The starting design is a 92-residue minibinder that lays its third helix across a mostly helical face of its target, a SiaC family regulatory phosphoprotein domain-containing protein from unclassified Bacteroidota.

Target sequence: MFDKSYYVDPSVKTPQINFDAQSGIFELKGRSLPENSVQYYLPMFIWLEHYTLNPAPQTILNIQLDYFNSSSSKSIANLFMRLVQISKSGKSKVVINWLYNEQDDDMLEAGEDFKSIIEIQFNIVSIK

Starting binder: MSERDRAIARGFELLFGVRPETAEEVRAALERLAELLKVFGSGGEEALLKIMIIFLRRLRRERPPPETEREIERAIRELEEFLREERERAAQ

Predicted structure:
């Protein structure tokens, strides 16, 4: 069983990342505008490749972004597609929760856009 | 190239800095995008066009120069129109 977690502190320009392999609870929260999104997210994707070999029976991503730039949107889409692949493998039941502040129409629109292309359970969740 | 291919090519130029110039190059670019995102199978090209629109909307919010912003808005509108036409055709 892969039992290591992936944790990154938030900054002004980058989100908190807390992926717990044992529970399968993944959290990604804050702002995403790193100078190099590919380089910033590469260690996360390397960790995720190892997780996918022996995932928790259930995987839940709680993603709550106040903002993300165009280069981050590519990494976010890739994260979602990796989770879809985990679900299709049959090794884990995968759910994505897109959490957005109630008055943030931009994040609501972004969540609905992603939901329209993601084939697994993708919940749009309003928070205050 | 069809109008659809030109719209896709415009999106690629705005997002990646490289403009496919033939229908074959457009298809190859879409296949490479699908491979990079591991989007293969169900939904196919429709999902890729939706993803491109998502990326373009985020690029627009980075406050590009006005002429670039207008080109981004045009690319979004053209891709959305073709997606709407595809849905209407599939519903027949």
């Amino acid at each position: 069983m892969f039992d290591k977690s992936y944790y990154v502190d938030p900054s002004v320009k980058t989100p908190q990342i807390n992926f717990d392999a044992q529970s399968g609870i993944f959290e990604l929260k804050g702002r995403s505008l790193p100078e190099n999104s590919v380089q910033y997210y590469l260690p996360m994707f390397i960790w995720l490749e190892h997780y996918t070999l022996n995932p928790a029976p259930q995987t839940i991503l709680n993603i709550q972004l106040d903002y993300f730039n165009s280069s981050s949107s590519k990494s976010i889409a890739n994260l979602f597609m990796r989770l879809v692949q985990i679900s299709k493998s049959g090794k884990s039941k995968v759910v994505i929760n897109w959490l957005y502040n109630e008055q943030d129409d931009d994040m609501l629109e972004a969540g609905e856009d992603f939901k329209s292309i993601i084939e697994i359970q993708f919940n749009i969740v309003s928070i205050k | 190239m069809s109008e659809r291919d030109r719209a896709i090519a415009r999106g690629f130029e705005l997002l990646f800095g490289v403009r496919p110039e033939t229908a074959e190059e457009v298809r190859a670019a879409l296949e490479r995008l699908a491979e990079l995102l591991k989007v293969f199978g169900s939904g196919g090209e429709e999902a890729l066009l939706k993803i491109m629109i998502i990326f373009l909307r985020r690029l627009r919010r980075e406050r590009p120069p006005p002429e670039t912003e207008r080109e981004i808005e045009r690319a979004i509108r053209e891709l959305e129109e073709f997606l709407r036409e595809e849905r209407e055709r599939a519903a027949q």

Along that helix, the binder's K50 and I51 rest against target I117, I54 meets target D113 and F114, and F55 sits among target S73, K74 and A77. The binder's R57, R58 and R61 form salt bridges with an acidic stretch made of target D106, E109 and D113, while E62 hydrogen-bonds to the backbone of target S70. Off to the side, a binder loop places K38 against target R82 and V39 against target M81.

All structures and binding effects described here are computed predictions, not laboratory measurements. Each round makes one or two replacements in the running best, which at first is the starting design.

## Round 1: L59->A

The L59->A variant is predicted to bind the target about as well as the running best. Leucine here leans on target S70, and the shorter alanine hardly reaches it. Meanwhile, binder L37 picks up target N78 and binder I54 picks up target I117. Either these contacts compensate or the leucine contributes little. The running best keeps L59.

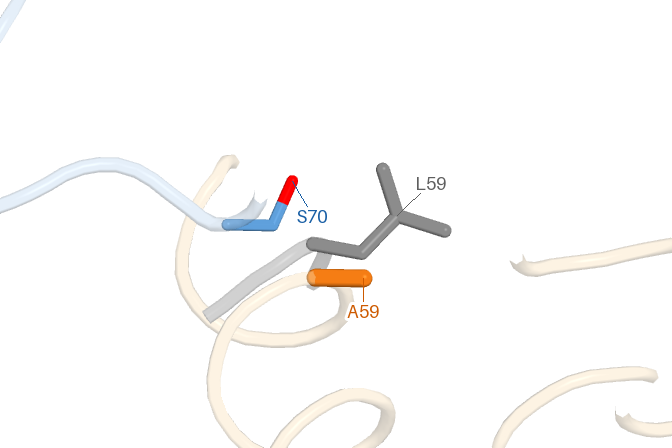
L59->A beside target S70, with the old side chain in gray, the new one in orange and the target in blue. Dashes in these pictures mark polar contacts in a single prediction; the text goes by what most predictions agree on, which may be fewer bonds.

## Round 2: K38->D/R58->M

If K38->D/R58->M is introduced, the predicted verdict for binding is severe impairment. The variant has no reliable placement on the target. Aspartate might seem a natural partner for target R82, but the accompanying methionine cannot reproduce the salt bridge from R58 to target D106 or its hydrogen bond to the backbone of target F68. That loss is a plausible cause, though the two replacements cannot be judged separately.

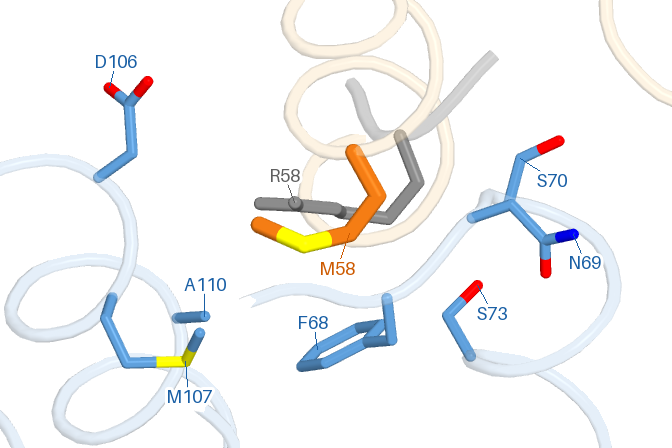
R58->M, with target residues including F68, S70, S73 and D106.

## Round 3: S42->Y/I54->W

Against the target, the S42->Y/I54->W variant is predicted to perform far worse than the running best. Binder S42 is a loop residue with no steady partner, whereas I54 lies against target D113 and F114. Tryptophan may be too bulky for that space, but no dependable complex emerges to show it, and the tyrosine could also contribute.

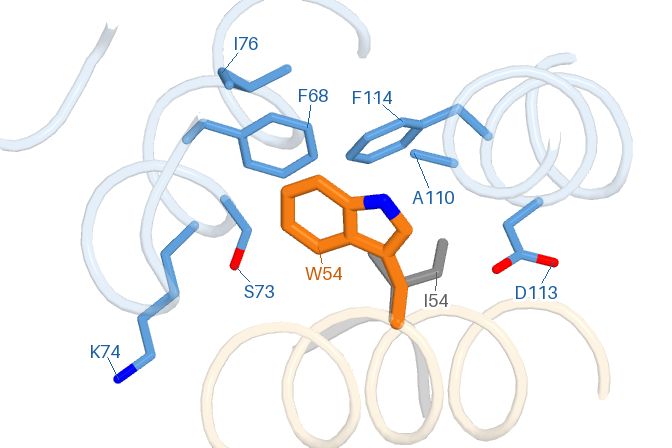
I54->W laid onto the earlier design's pose, near target S73, A110, D113 and F114.

## Round 4: F55->L

The F55->L variant is expected to bind much less avidly than the running best. The phenylalanine ring lies across target S73, K74 and A77, and its backbone hydrogen-bonds to target S70. Leucine is still hydrophobic, yet the binder no longer settles into a clear position. Small residues such as serine and alanine leave a shallow hollow on a helix, which a broad, flat ring probably fills better.

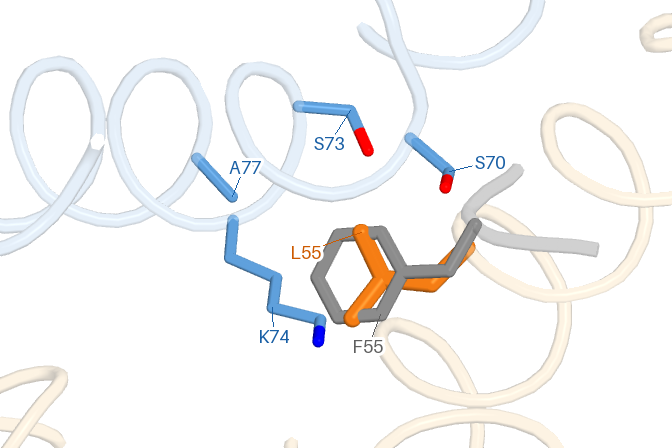
F55->L, with target S70, S73, K74 and A77.

## Round 5: V39->E/R58->F

With V39->E/R58->F, the computed verdict is impaired binding. Glutamate puts a charge where valine makes a nonpolar contact with target M81. Phenylalanine offers bulk at position 58, but nothing to pair with target D106 or the backbone of target F68. Either mismatch could matter, and the variant's own contacts are too uncertain to say which.

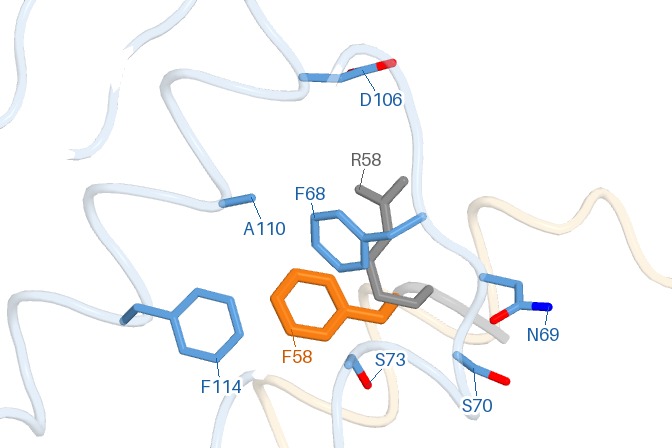
R58->F, with target residues including F68, S70, D106 and F114.

## Round 6: F55->Y

The F55->Y variant performs far worse in the predictions than the running best. Tyrosine keeps the ring and adds only a hydroxyl, but that is enough to leave the binder without a well-defined position. The site formed by target S73, K74 and A77 may lack either the room or a hydrogen-bonding partner for a polar tip.

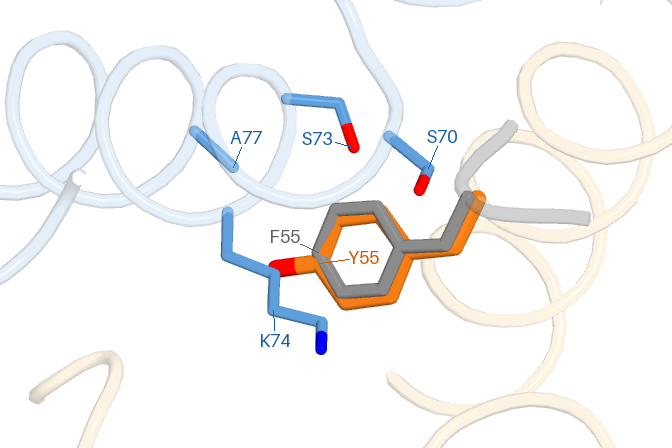
F55->Y beside target S70, S73, K74 and A77.

## Round 7: K50->Q/E62->R

The K50->Q/E62->R variant is predicted to bind far less avidly than the running best. These positions lie at opposite ends of the helix's contact strip, with K50 against target I117 and E62 against target N69 and the S70 backbone. Glutamate can accept a hydrogen bond from a backbone amide, while arginine's side chain is a donor, so the swap may remove an anchor. No trustworthy arrangement is found, and the glutamine's share is unknown.

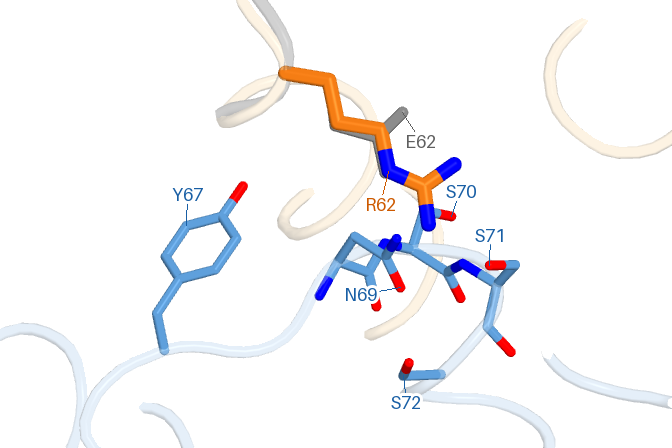
E62->R laid onto the earlier design's pose, near target Y67, N69, S70 and S71.

## Round 8: R57->H

If R57->H is introduced, binding is expected to suffer badly. Arginine reaches both E109 and D113 on the target through salt bridges. Histidine is shorter and mostly uncharged at neutral pH, so it probably cannot sustain those pairings, which would explain why the variant finds no convincing fit.

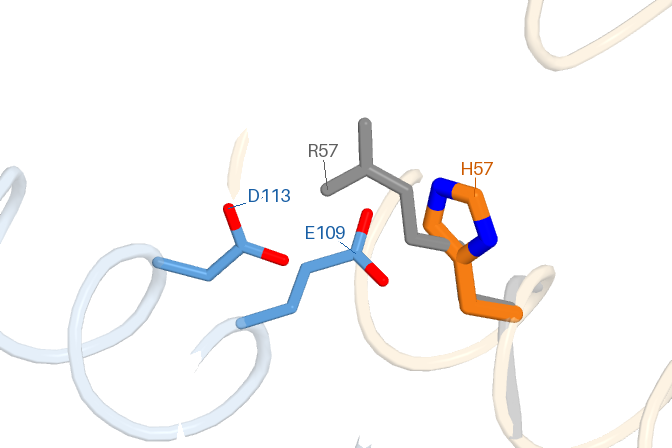
R57->H laid onto the earlier design's pose, with target E109 and D113.

## Round 9: V39->W/F55->H

Against the target, the V39->W/F55->H variant is modelled as performing worse than the running best. Tryptophan is much larger than the valine touching target M81, and histidine brings a smaller, more polar ring to the site beside target A77. How this variant sits is unresolved. The result agrees with the other replacements of F55, although the tryptophan may play a part.

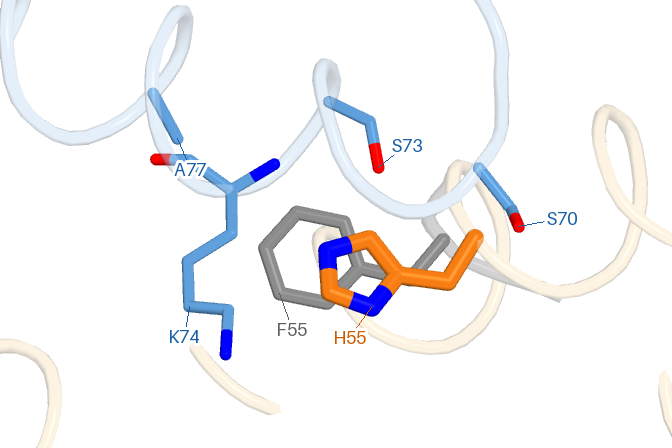
F55->H, with target S70, S73, K74 and A77.

## Round 10: K38->R

The K38->R variant is predicted to bind more avidly than the running best. Lysine lies against target R82 despite their shared positive charge. Arginine keeps that contact and extends to target Q85, while binder I54 gains a contact with target I117.

Since the like charges remain, the benefit probably comes from reach and shape: arginine's flat guanidinium group offers more surface to its neighbours. This variant becomes the running best.

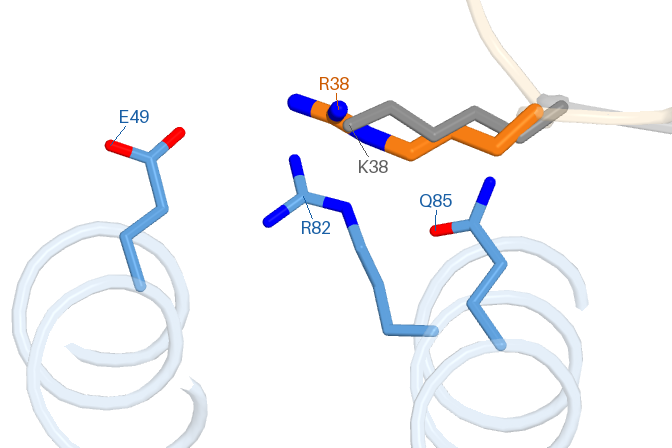
K38->R, with target E49, R82 and Q85.

## Round 11: K50->R/R57->K

If K50->R/R57->K is introduced, the predicted verdict is improvement. Position 50 stays against target I117. In the running best, R57 bridges only to target D113, whereas lysine engages both E109 and D113. Its compact charged tip may sit better between the acids, though the gain cannot be assigned to either replacement alone. Both are carried forward alongside R38.

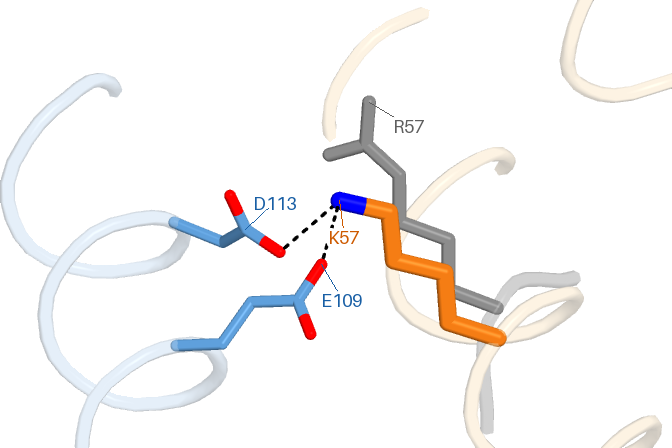
R57->K, with target E109 and D113.

## Round 12: F40->Y

The F40->Y variant is computed to perform worse than the running best. In the current complex, this loop phenylalanine rests on target Q85. Tyrosine only grazes it, although binder R38 gains a hydrogen bond to the same glutamine. The new bond apparently does not make up for the looser ring contact, and F40 stays.

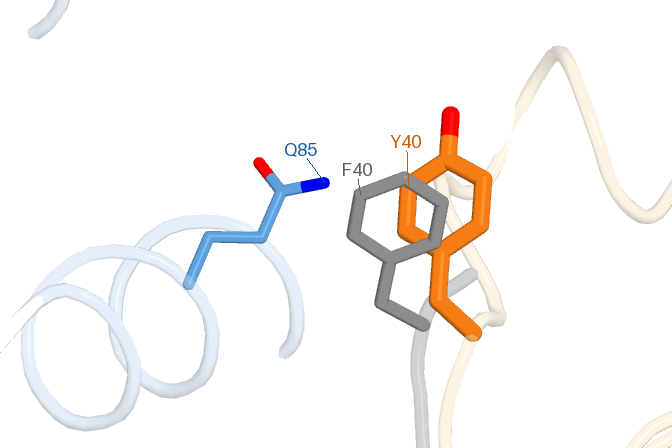
F40->Y beside target Q85.

## Round 13: F55->R

The F55->R variant is expected to bind far more weakly than the running best, and it cannot be placed on the target with any certainty. Arginine replaces a nonpolar ring with a flexible, charged chain next to target K74. Lost packing and charge repulsion are both plausible costs.

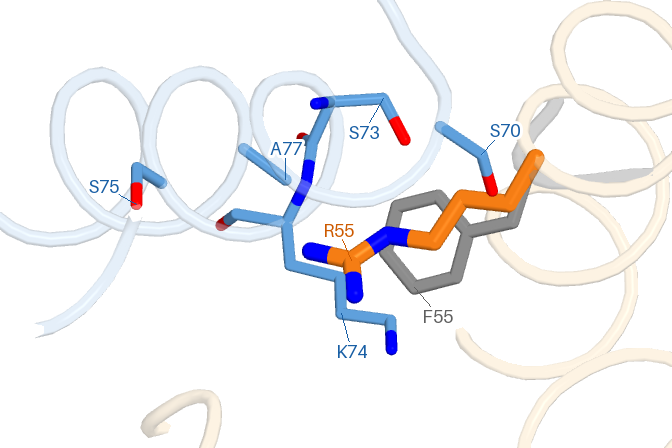
F55->R laid onto the earlier design's pose, near target S70, S73, K74 and A77.

## Round 14: R38->S

With R38->S, the modelled verdict for binding is impairment. Serine removes the positive charge near target R82, but it also gives up the contact with that residue and scarcely reaches target Q85. Nearby, the backbone hydrogen bond from binder L36 to target N78 disappears. A long side chain here may help hold the whole loop against the target.

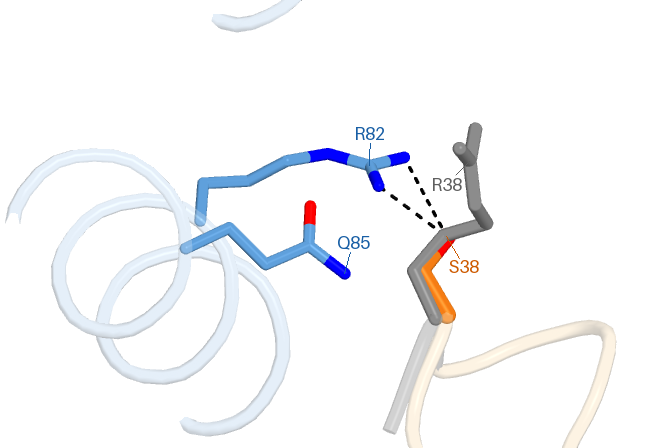
R38->S, with target R82 and Q85.

## Round 15: G41->P

Against the target, the G41->P variant is predicted to fare worse than the running best. Glycine only brushes target K88 and proline has no lasting contact, so the contacts explain little. Proline restricts the backbone far more than glycine does, and may distort the loop that carries binder residues R38 to F40.

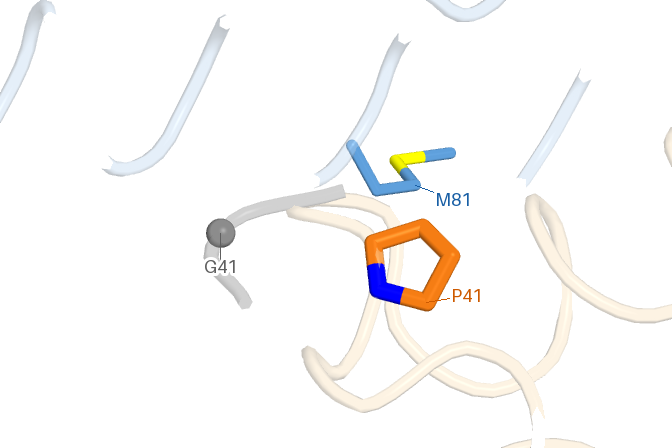
G41->P, with the old binder laid onto the new pose and target M81 shown.

## Round 16: R38->D/S42->V

The R38->D/S42->V variant is predicted to bind much less avidly than the running best. Aspartate forms a salt bridge with target R82, and valine makes firmer contact with target E119 than serine does. These favorable-looking contacts do not explain the result. Losing arginine's reach or putting a branched residue in the loop might be responsible, but in either case a new salt bridge is no guarantee of a better design.

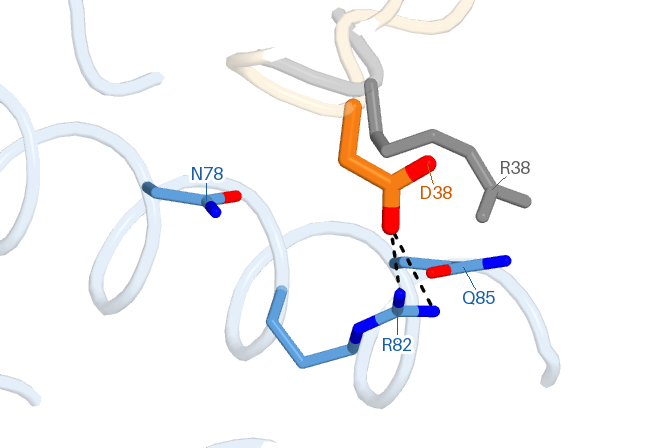
R38->D, with target N78, R82 and Q85.

## Round 17: R38->L/R58->H

If R38->L/R58->H is introduced, the expected verdict is a large loss of binding. No clear bound arrangement emerges. Leucine lacks arginine's length and polar end beside target R82, while histidine is probably too short and too weakly charged to link target D106 with the F68 backbone. Their separate costs are unknown.

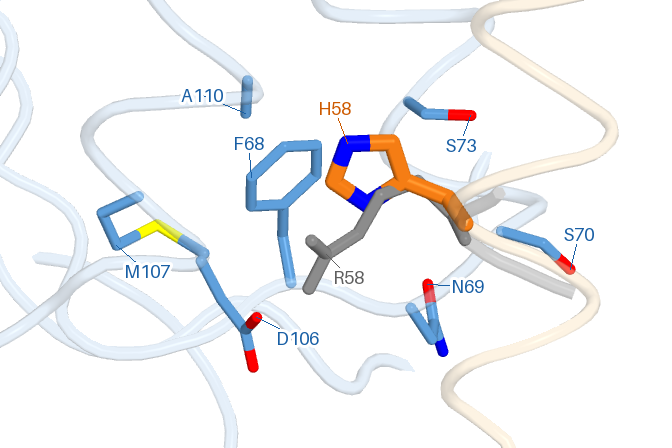
R58->H, with target residues including F68, S70, S73 and D106.

## Round 18: I51->L

Against the target, the I51->L variant is predicted to perform better than the running best. Isoleucine touches target I117, and leucine reaches F114 as well. Binder R38 also gains a hydrogen bond to target Q85.

Leucine is the same size as isoleucine but branches farther from the backbone, which seems to put its bulk where this hydrophobic patch can use it. L51 joins the running best.

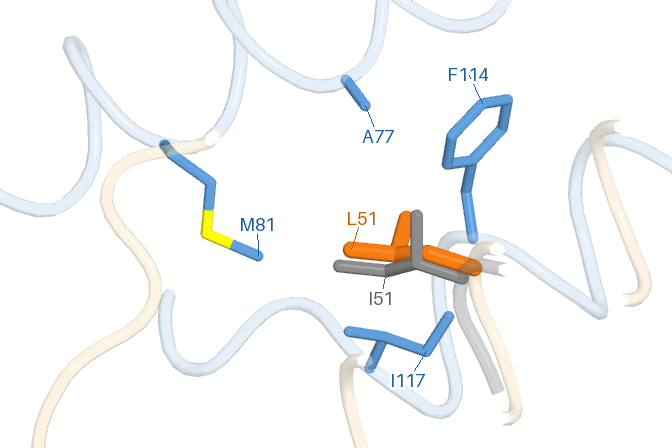
I51->L, with target A77, M81, F114 and I117.

## Round 19: R38->Y/E62->R

The R38->Y/E62->R variant is expected to bind far less avidly than the running best. It replaces both the arginine that engages target R82 and Q85 and the glutamate that holds the backbone of target S70, leaving the binder's position uncertain. E62->R also features in the steep drop of round 7, which casts suspicion on it without isolating it. Neither replacement is kept.

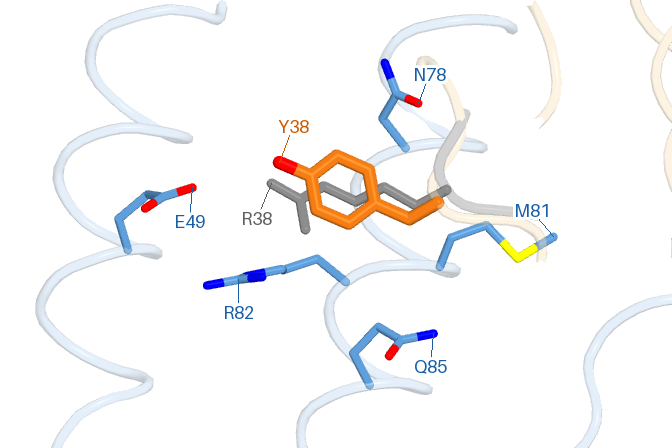
R38->Y, with target residues including M81, R82 and Q85.

## What this target wants

The best design overall comes from round 18 and carries K38->R/K50->R/I51->L/R57->K. It is predicted to bind far better than the start, with a confidently modelled interface.

Final binder: MSERDRAIARGFELLFGVRPETAEEVRAALERLAELLRVFGSGGEEALLRLMIIFLKRLRRERPPPETEREIERAIRELEEFLREERERAAQ

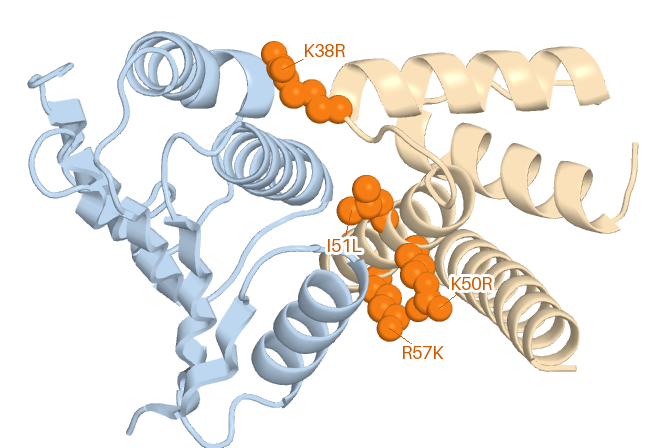
The whole final complex, with the target in pale blue, the binder in pale orange and the side chains that differ from the start as orange spheres.

The predictions favor a binder helix with a closely fitted nonpolar middle. Phenylalanine suits position 55, against target S73, K74 and A77, where leucine, tyrosine and arginine each cost a great deal. Leucine is preferred to isoleucine at 51, facing target F114 and I117. I54 completes the patch, and the variant with tryptophan there, alongside another replacement, does poorly.

Around that middle, the predictions favor long, positive side chains facing target D106, E109 and D113, supplied by binder K57, R58 and R61. Lysine at 57 is favored in combination with arginine at 50, while histidine at 57 is one to avoid. Binder R58 and E62 also hydrogen-bond to the target backbone at F68 and S70. Every variant that replaces either is predicted to be weaker, though always with a second replacement present. Binder position 59, by contrast, tolerates alanine.

In the binder loop, the favored arrangement has arginine at 38 beside target R82 and Q85, valine retained at 39 against target M81, phenylalanine at 40 and glycine at 41. None of the variants that remove the like charge near target R82 improves predicted binding. The gains all come from replacements that keep a side chain's chemical character while adjusting its reach or shape.